# Side-chain replacements in a nanobody directed at a SiaC family phosphoprotein

A tyrosine stands out on one helical face of the SiaC family regulatory phosphoprotein from Reichenbachiella sp., with nonpolar side chains and a group of charged residues nearby. This face was the site for a 116-residue nanobody. All structures and effects described here were computed, with each verdict resting on a structure prediction model's interface score and none on an experiment.

Target sequence: MKINSDTNLYYLNPTGSTPSIRIDSKLGVLEISGVSAPDDPLSFYGHLYTLLSKFEEEELQVIDVKIALKKIIDSQSYLFILIKRLISFSKAGKQINISWYYEKNAEEILLTGKDISQQYNYPFQFKEVFKINYELLKAG

Starting nanobody: QVQLVESGGGLVRTGGSLRLSCAASGSSLSDLIIKWYRQAPGLQREWIATIANPEYKVYASSVEGRFTGSRENEETVYLYLNNLEPEDTAVYYCEVFNLRTMEDYWGQGTQVTVSS

This is the structural model for those sequences.
Amino acid sequence: MKINSDTNLYYLNPTGSTPSIRIDSKLGVLEISGVSAPDDPLSFYGHLYTLLSKFEEEELQVIDVKIALKKIIDSQSYLFILIKRLISFSKAGKQINISWYYEKNAEEILLTGKDISQQYNYPFQFKEVFKINYELLKAG
Amino acid sequence: QVQLVESGGGLVRTGGSLRLSCAASGSSLSDLIIKWYRQAPGLQREWIATIANPEYKVYASSVEGRFTGSRENEETVYLYLNNLEPEDTAVYYCEVFNLRTMEDYWGQGTQVTVSS
Repeated sequence: MKINSDTNLYYLNPTGSTPSIRIDSKLGVLEISGVSAPDDPLSFYGHLYTLLSKFEEEELQVIDVKIALKKIIDSQSYLFILIKRLISFSKAGKQINISWYYEKNAEEILLTGKDISQQYNYPFQFKEVFKINYELLKAG
Repeated sequence: QVQLVESGGGLVRTGGSLRLSCAASGSSLSDLIIKWYRQAPGLQREWIATIANPEYKVYASSVEGRFTGSRENEETVYLYLNNLEPEDTAVYYCEVFNLRTMEDYWGQGTQVTVSS
């Protein structure tokens, strides 16, 4: 379900195959949580990429990005592209804080985060958690 | 290779309308994200719209409700500028990003001038 009550706020409910998304462009927040196995990853991530443009409009100093995916199926390259876009905002002087959450023993998820961080030579905060569910980041 | 041609700029009075176009070739619509920027003299370039496909469009607050993006075919995107004001005077640029290839292309710009 899409909720669009303000021009700076976006929330997408998770499904069994798509993560929840929360964007607050005025506060500089992006949260992605759940399962990334969309049937059409180009469409899903293209939409998300489009929404990131709202960060360009704001005179933000900091963008806090939290990525908590328990599964990534056939969509890893789109995560690379999304994070490259987010990091590019640092060229405009913004601080981009990327927190990558992973469950204990989810080695593939941890390695994906490390691969992205290494590819772009950009530090992430890696946060091991007991369990990822789509409400983890909301409870804050 | 994606090649971009912007057109449709010109001189218009306050309250008037223009239609800008950005023609992109060499890629399918599903792969293209088209972004519109503008730059007024002495100012930094400002993002104004992003259009991925007919369903996914996002606008800057400064133009929302006045500007509308539309994709007419696989290679052309339009930006309808309505209720123009002098502060909308700028060179308007389109940028095309291909999600599959990560290639990024810019047009050379089209001038919009709004007189009082």

Positions are numbered sequentially along each chain, not by an antibody scheme. In the starting model, the tyrosine, target Y49, was contacted by binder I33 in CDR1 and by F97 and L99 in CDR3. CDR2 lay along target H47, T50 and K54, while framework residues met target E56 and E57. Each design was made from, and compared with, the best one so far, called the parent sequence.

## 1. M102E

With M102E in CDR3, the modelled interface improved greatly. The methionine had rested against target I81 and K84. Glutamate kept the I81 contact and formed a salt bridge with K84, while binder L99 gained contacts with target Y45 and Y78. Glutamate suits a neighbouring lysine, but the benefit may also have come from removing methionine and letting the loop settle. This design became the parent sequence.

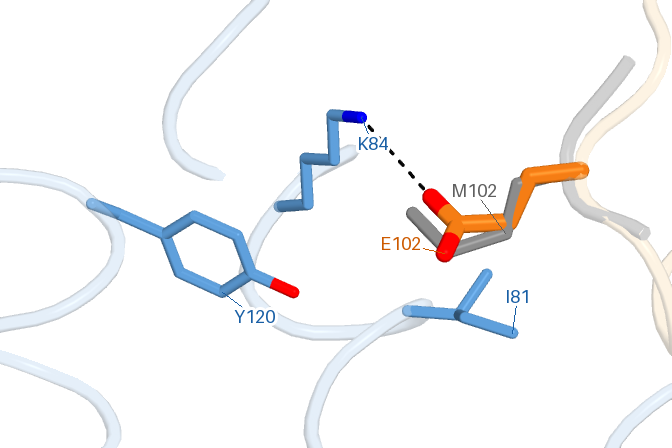
M102E beside target I81, K84 and Y120, with the old side chain in gray, the new one in orange and target residues in blue. These views use one predicted model apiece and draw its polar contacts as dashes; the discussion ignores those that don't recur across predictions.

## 2. Y56R

The CDR2 replacement Y56R left the score essentially unchanged. Tyrosine had lain against target H47, and arginine did the same while adding a hydrogen bond to it. The extra bond brought no evident advantage, and the parent sequence was retained.

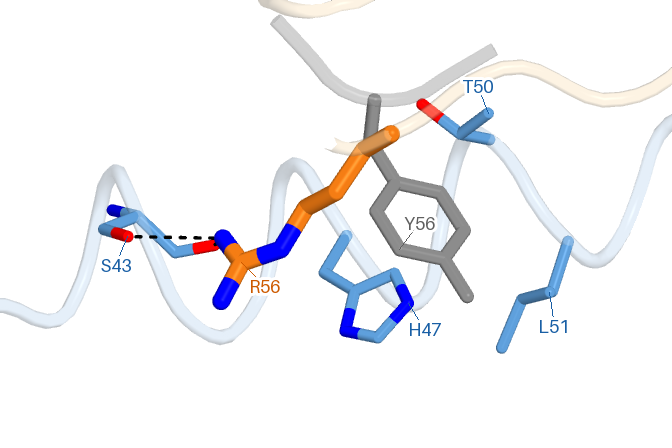
Y56R with target S43, H47, T50 and L51.

## 3. K35R+E102I

K35R+E102I was predicted to diminish binding sharply and was discarded. In CDR1, arginine remained close to the like charge of target R85, as lysine had been. In CDR3, isoleucine still touched target I81 but could not form the salt bridge to K84, and binder L99 lost target Y45. Either replacement, or both, could have been responsible.

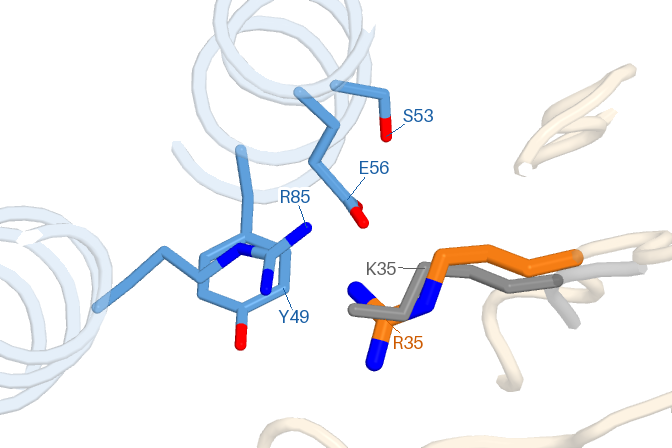
K35R among target Y49, S53, E56 and R85.

## 4. I33V+A52Y

The pair I33V+A52Y proved far inferior by the score, and the parent sequence stood. Binder I33 had contacted target Y49, while A52 in CDR2 had only grazed target G46 and T50. The variant could not be placed reliably, so its contacts were unknown. Valine may have been too short or tyrosine too bulky, but the effects were not separable.

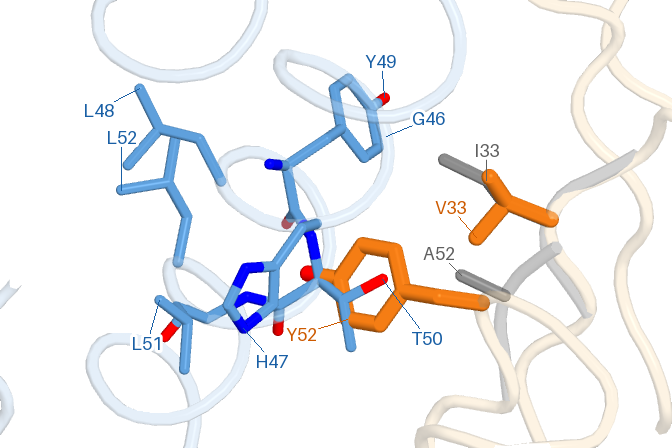
I33V+A52Y laid onto the parent's pose, along target residues G46 to L52.

## 5. K35D

After K35D, the modelled interface deteriorated severely, and the replacement was dropped. An acid might have seemed a better neighbour than lysine for target R85, yet no dependable complex emerged. Target E56 was also nearby and had formed a salt bridge with K35 in the starting model, so aspartate may have introduced a repulsion of its own.

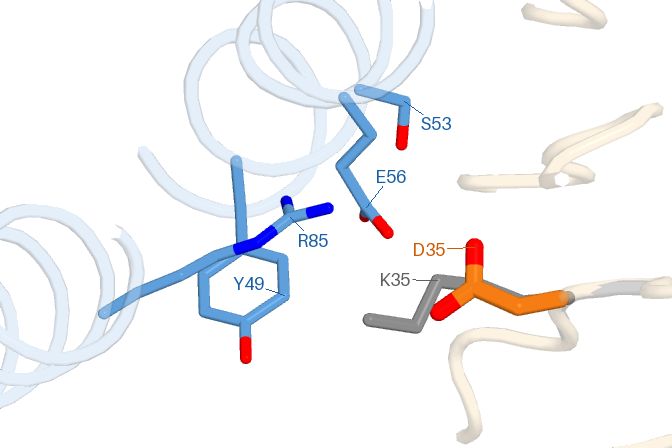
K35D laid onto the parent's pose, near target Y49, S53, E56 and R85.

## 6. L99E+E102H

Combining L99E+E102H in CDR3 gave a design far inferior by the score, which was not kept. Leucine had sat among target L42, Y45, Y49 and Y78, and E102 had paired with target K84. The new binding position was uncertain. A charge in the leucine's largely nonpolar surroundings was a plausible cause, although histidine may have contributed.

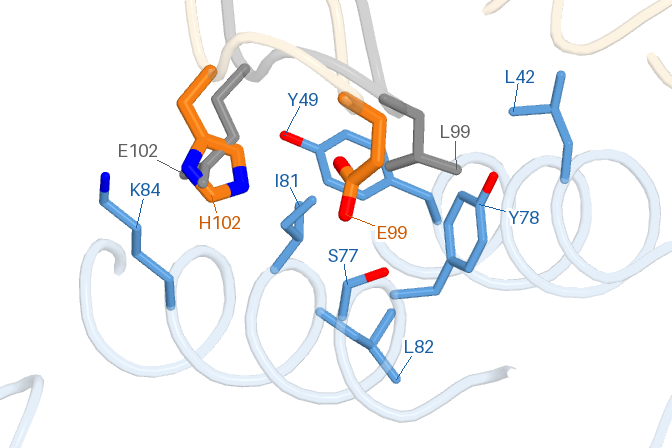
L99E+E102H laid onto the parent's pose, with target L42, Y49, Y78, I81 and K84 among the residues drawn.

## 7. L99A

L99A was predicted to diminish binding greatly, leaving the parent sequence in place. The model no longer settled on a trustworthy arrangement. Alanine adds no charge but removes most of the side chain that had reached target L42, Y45, Y49 and Y78, which suggested that this patch needed substantial nonpolar bulk.

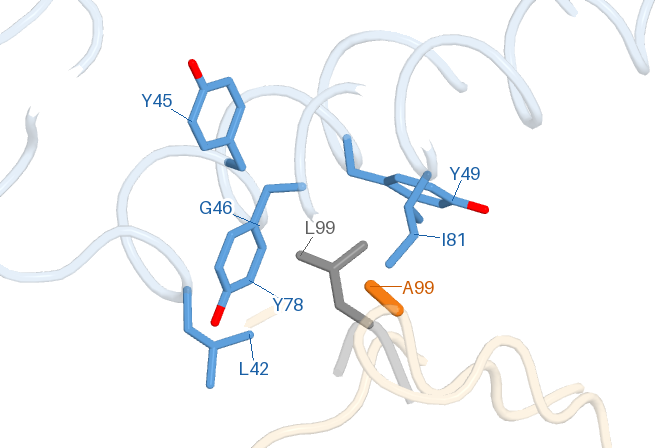
L99A facing target L42, Y45, G46, Y49, Y78 and I81.

## 8. K35E

K35E caused a large deterioration of the modelled interface and was rejected. Like aspartate, the longer acid yielded no credible placement. Lysine's proximity to target R85 was therefore a poor guide to this position. Repulsion from target E56, or a role for lysine in supporting the binder's own loops, could account for both results.

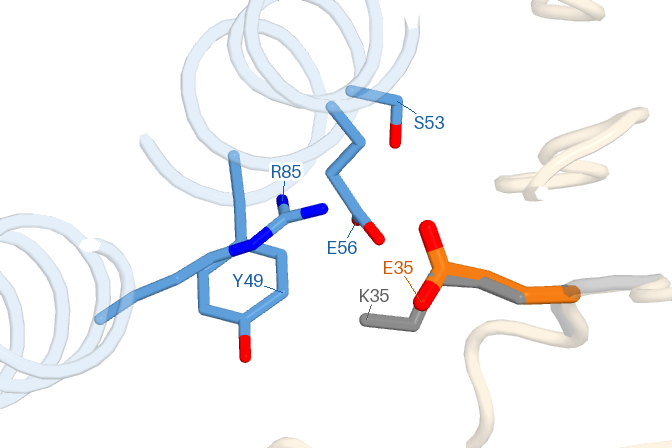
K35E laid onto the parent's pose, near target Y49, S53, E56 and R85.

## 9. L99D

By the score, L99D was far inferior to the parent sequence, which was kept. No reliable complex was obtained. Aspartate is short and costly to remove from water, so it was probably a poor substitute for leucine against target L42 and the surrounding tyrosines.

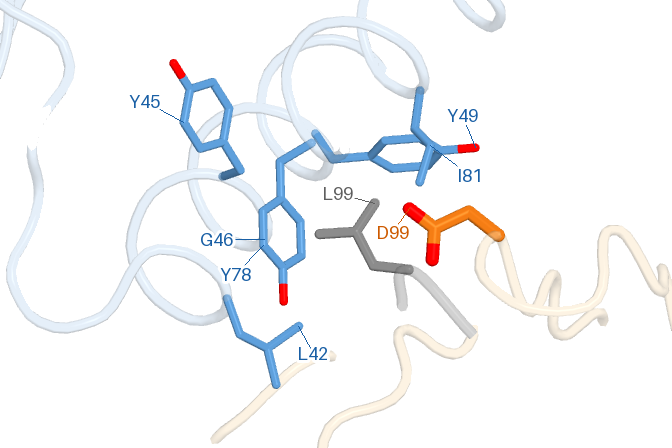
L99D laid onto the parent's pose, facing target L42, Y45, G46, Y49, Y78 and I81.

## 10. I33S

The CDR1 replacement I33S was predicted to diminish binding drastically and was not adopted. Isoleucine had supplied a branched nonpolar surface to target Y49, whereas the serine variant could not be positioned with confidence. A small polar side chain presumably left the ring poorly covered.

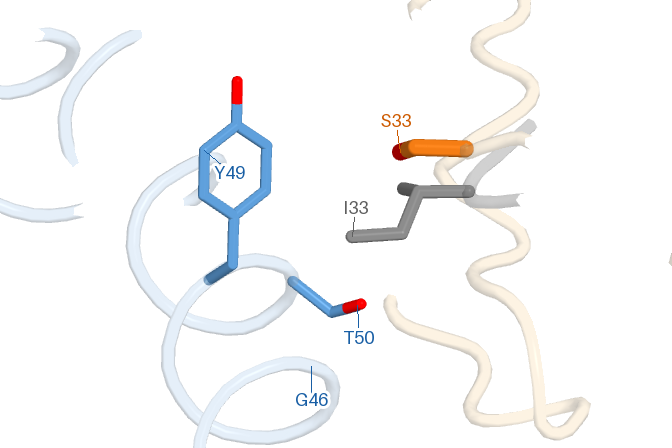
I33S beside target G46, Y49 and T50.

## 11. A52Q

When A52Q was introduced in CDR2, the modelled interface improved. Alanine had scarcely reached target G46 and T50. Glutamine lay against G46 and made hydrogen bonds to the target backbone at S43 and to H47. Because glycine has no side chain, it leaves the helix accessible, and a long, slender amide appeared to exploit that opening. This design became the parent sequence.

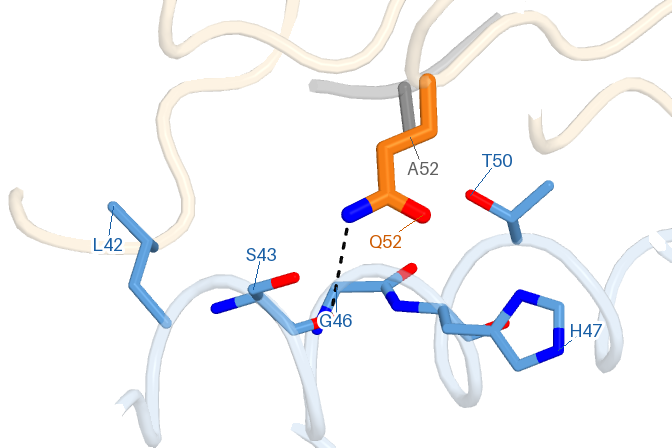
A52Q with target L42, S43, G46, H47 and T50.

## 12. I33Y

I33Y was far inferior by the score and was set aside. Tyrosine contacted target G46 and Y49, just as isoleucine did in the parent sequence, but its neighbours rearranged. Binder K35 gained packing and a hydrogen bond with target Y49, while Q52 gained a bond to target T50 and lost the one to the S43 backbone. The ring may have crowded the site, although these contacts did not readily explain so large a decline.

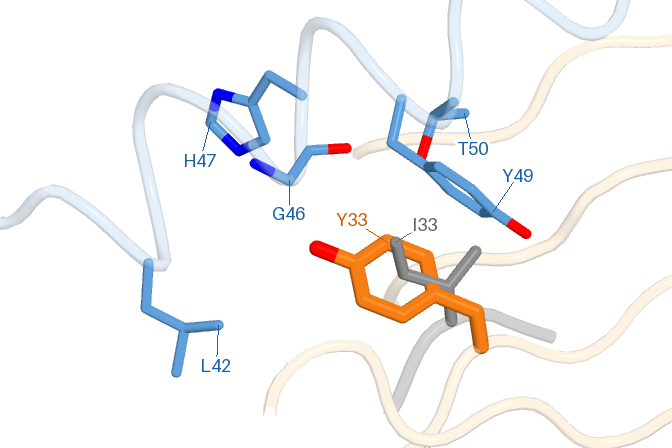
I33Y with target L42, G46, H47, Y49 and T50.

## 13. Y56I+L99M

Together, Y56I+L99M were predicted to boost binding. In CDR2, tyrosine had touched target M1 and H47, whereas isoleucine lay against H47 and T50. In CDR3, methionine kept leucine's contacts with target Y45, Y49 and Y78, gave up L42, and reached G46 and I81. Its flexible nonpolar chain may have fitted the patch more closely, but neither replacement was examined alone. Both passed into the new parent sequence.

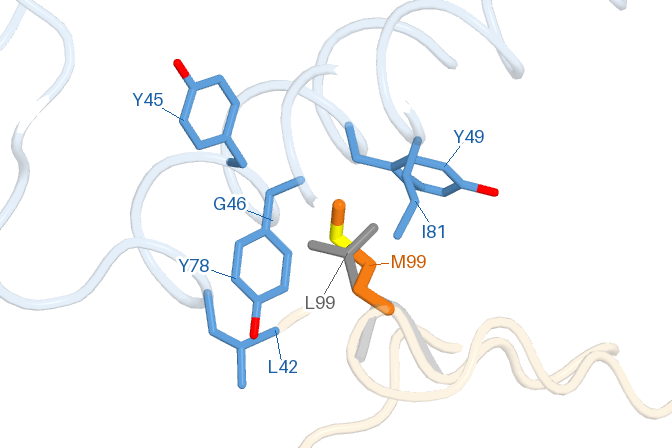
L99M against target L42, Y45, G46, Y49, Y78 and I81.

## 14. R100F

With R100F in CDR3, the modelled interface deteriorated, and the parent sequence was unchanged. Phenylalanine, like arginine, only brushed target L42 and Y78. Binder M99 gained a contact with L42, but Q52 lost its bond to the target S43 backbone. The ring found no real packing partner, so the cost may have been indirect.

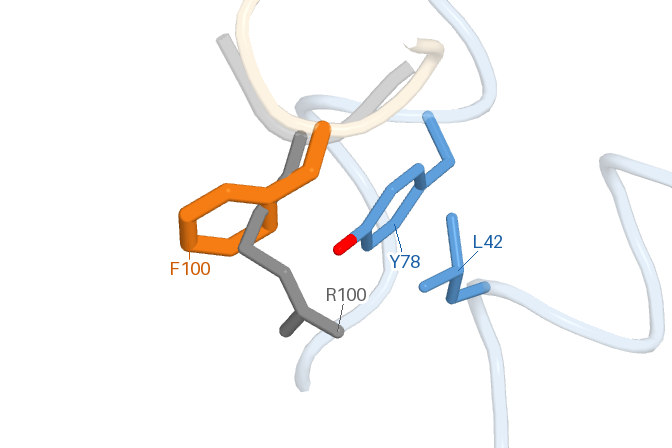
R100F near target L42 and Y78.

## 15. Y59R+F97R

Y59R+F97R was predicted to diminish binding steeply and was abandoned. Binder Y59 in CDR2 had made a backbone hydrogen bond with target K54, and F97 had rested on target Y49 and I81. The variant's placement was unreliable. Arginine may have suited neither the nonpolar surroundings of position 97 nor the lysine near position 59, but the blame could not be divided.

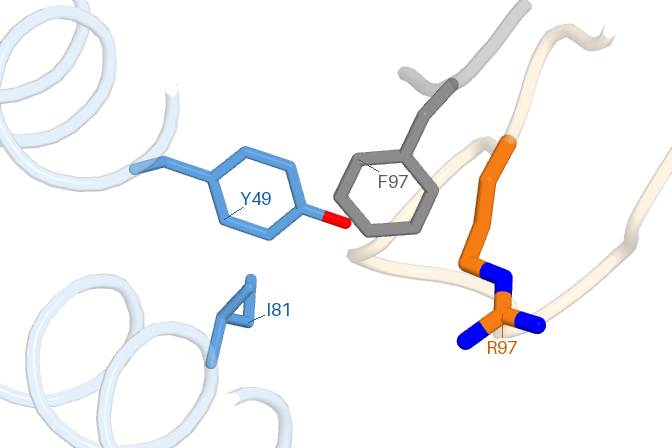
F97R laid onto the parent's pose, beside target Y49 and I81.

## 16. Y59R+R100P

For Y59R+R100P, the modelled interface deteriorated greatly, and the parent sequence remained. No convincing complex formed. R100 had been marginal to target L42 and Y78, but proline could have distorted the loop next to binder M99. Y59R, which placed a positive charge near target K54, was shared with the preceding design and was thus suspect, though never isolated.

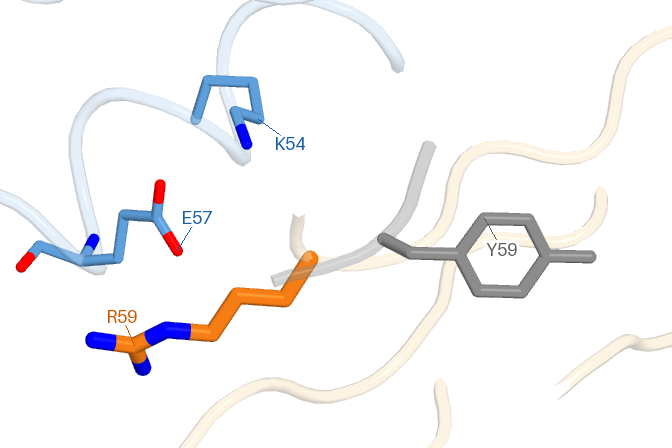
Y59R laid onto the parent's pose, near target K54 and E57.

## 17. E102G

E102G made no appreciable difference to predicted binding and was not carried forward. Glycine lost the salt bridge to target K84 and hardly touched I81. Meanwhile, binder K35 came against target Y49, and M99 and R100 against target L42. The salt bridge was thus dispensable in this background, either because those contacts compensated or because the earlier gain owed much to removing methionine.

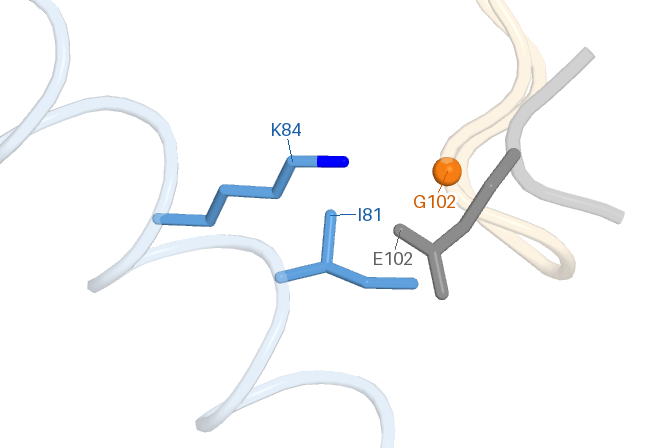
E102G beside target I81 and K84.

## 18. Q52T

The design carrying Q52T was inferior by the score and was not retained. Threonine touched target T50 but lost glutamine's packing on G46 and its hydrogen bonds at S43 and H47. Polarity alone was apparently insufficient, and the side chain also needed enough length to reach those partners.

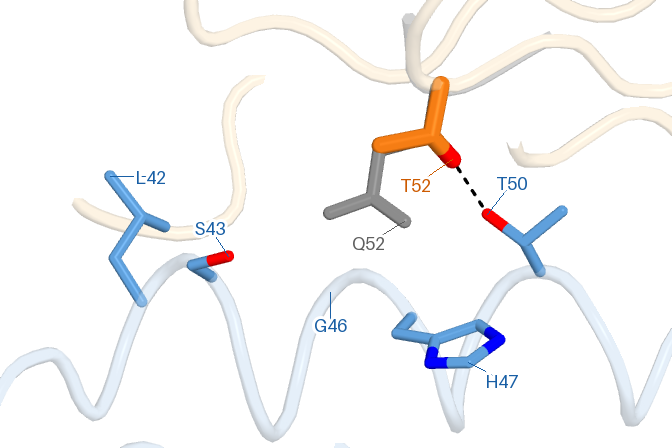
Q52T with target L42, S43, G46, H47 and T50.

## What the predictions favor at this site

The best design overall was design 13, which carried A52Q+Y56I+L99M+M102E and had a confidently modelled interface, far superior by the score to the starting one.

Final nanobody: QVQLVESGGGLVRTGGSLRLSCAASGSSLSDLIIKWYRQAPGLQREWIATIQNPEIKVYASSVEGRFTGSRENEETVYLYLNNLEPEDTAVYYCEVFNMRTEEDYWGQGTQVTVSS

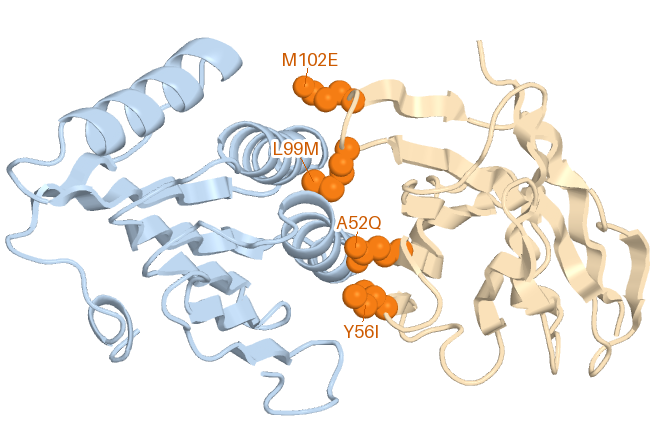
The final complex, with the target in pale blue, the binder in pale orange and side chains that differ from the start as orange spheres.

The predictions favored nonpolar coverage of target Y49 and its neighbours by binder positions 33, 97 and 99. Position 33 preferred isoleucine to both serine and tyrosine. Position 99 accepted leucine or methionine, but not alanine or aspartate. F97 bridged target Y49 and I81, although it was never varied alone.

Beside target G46, the models favored glutamine at binder position 52, long enough to hydrogen bond at S43 and H47. Position 56 was more permissive, appearing as tyrosine, arginine or isoleucine in well-scoring designs. At position 102, glutamate was much preferred to methionine, yet glycine later served about as well, so a salt bridge to target K84 appeared optional. Binder Y37, W47, T50 and S61 contacted the target's T50 to E57 stretch in both the starting and final models, but their preferences went untested.

The predictions argued against acids at binder position 35, despite nearby target R85, and against phenylalanine in place of R100. Arginine at 35, 59 or 97, proline at 100 and tyrosine at 52 appeared only in unfavorable pairs, and so warranted caution without being individually ruled out.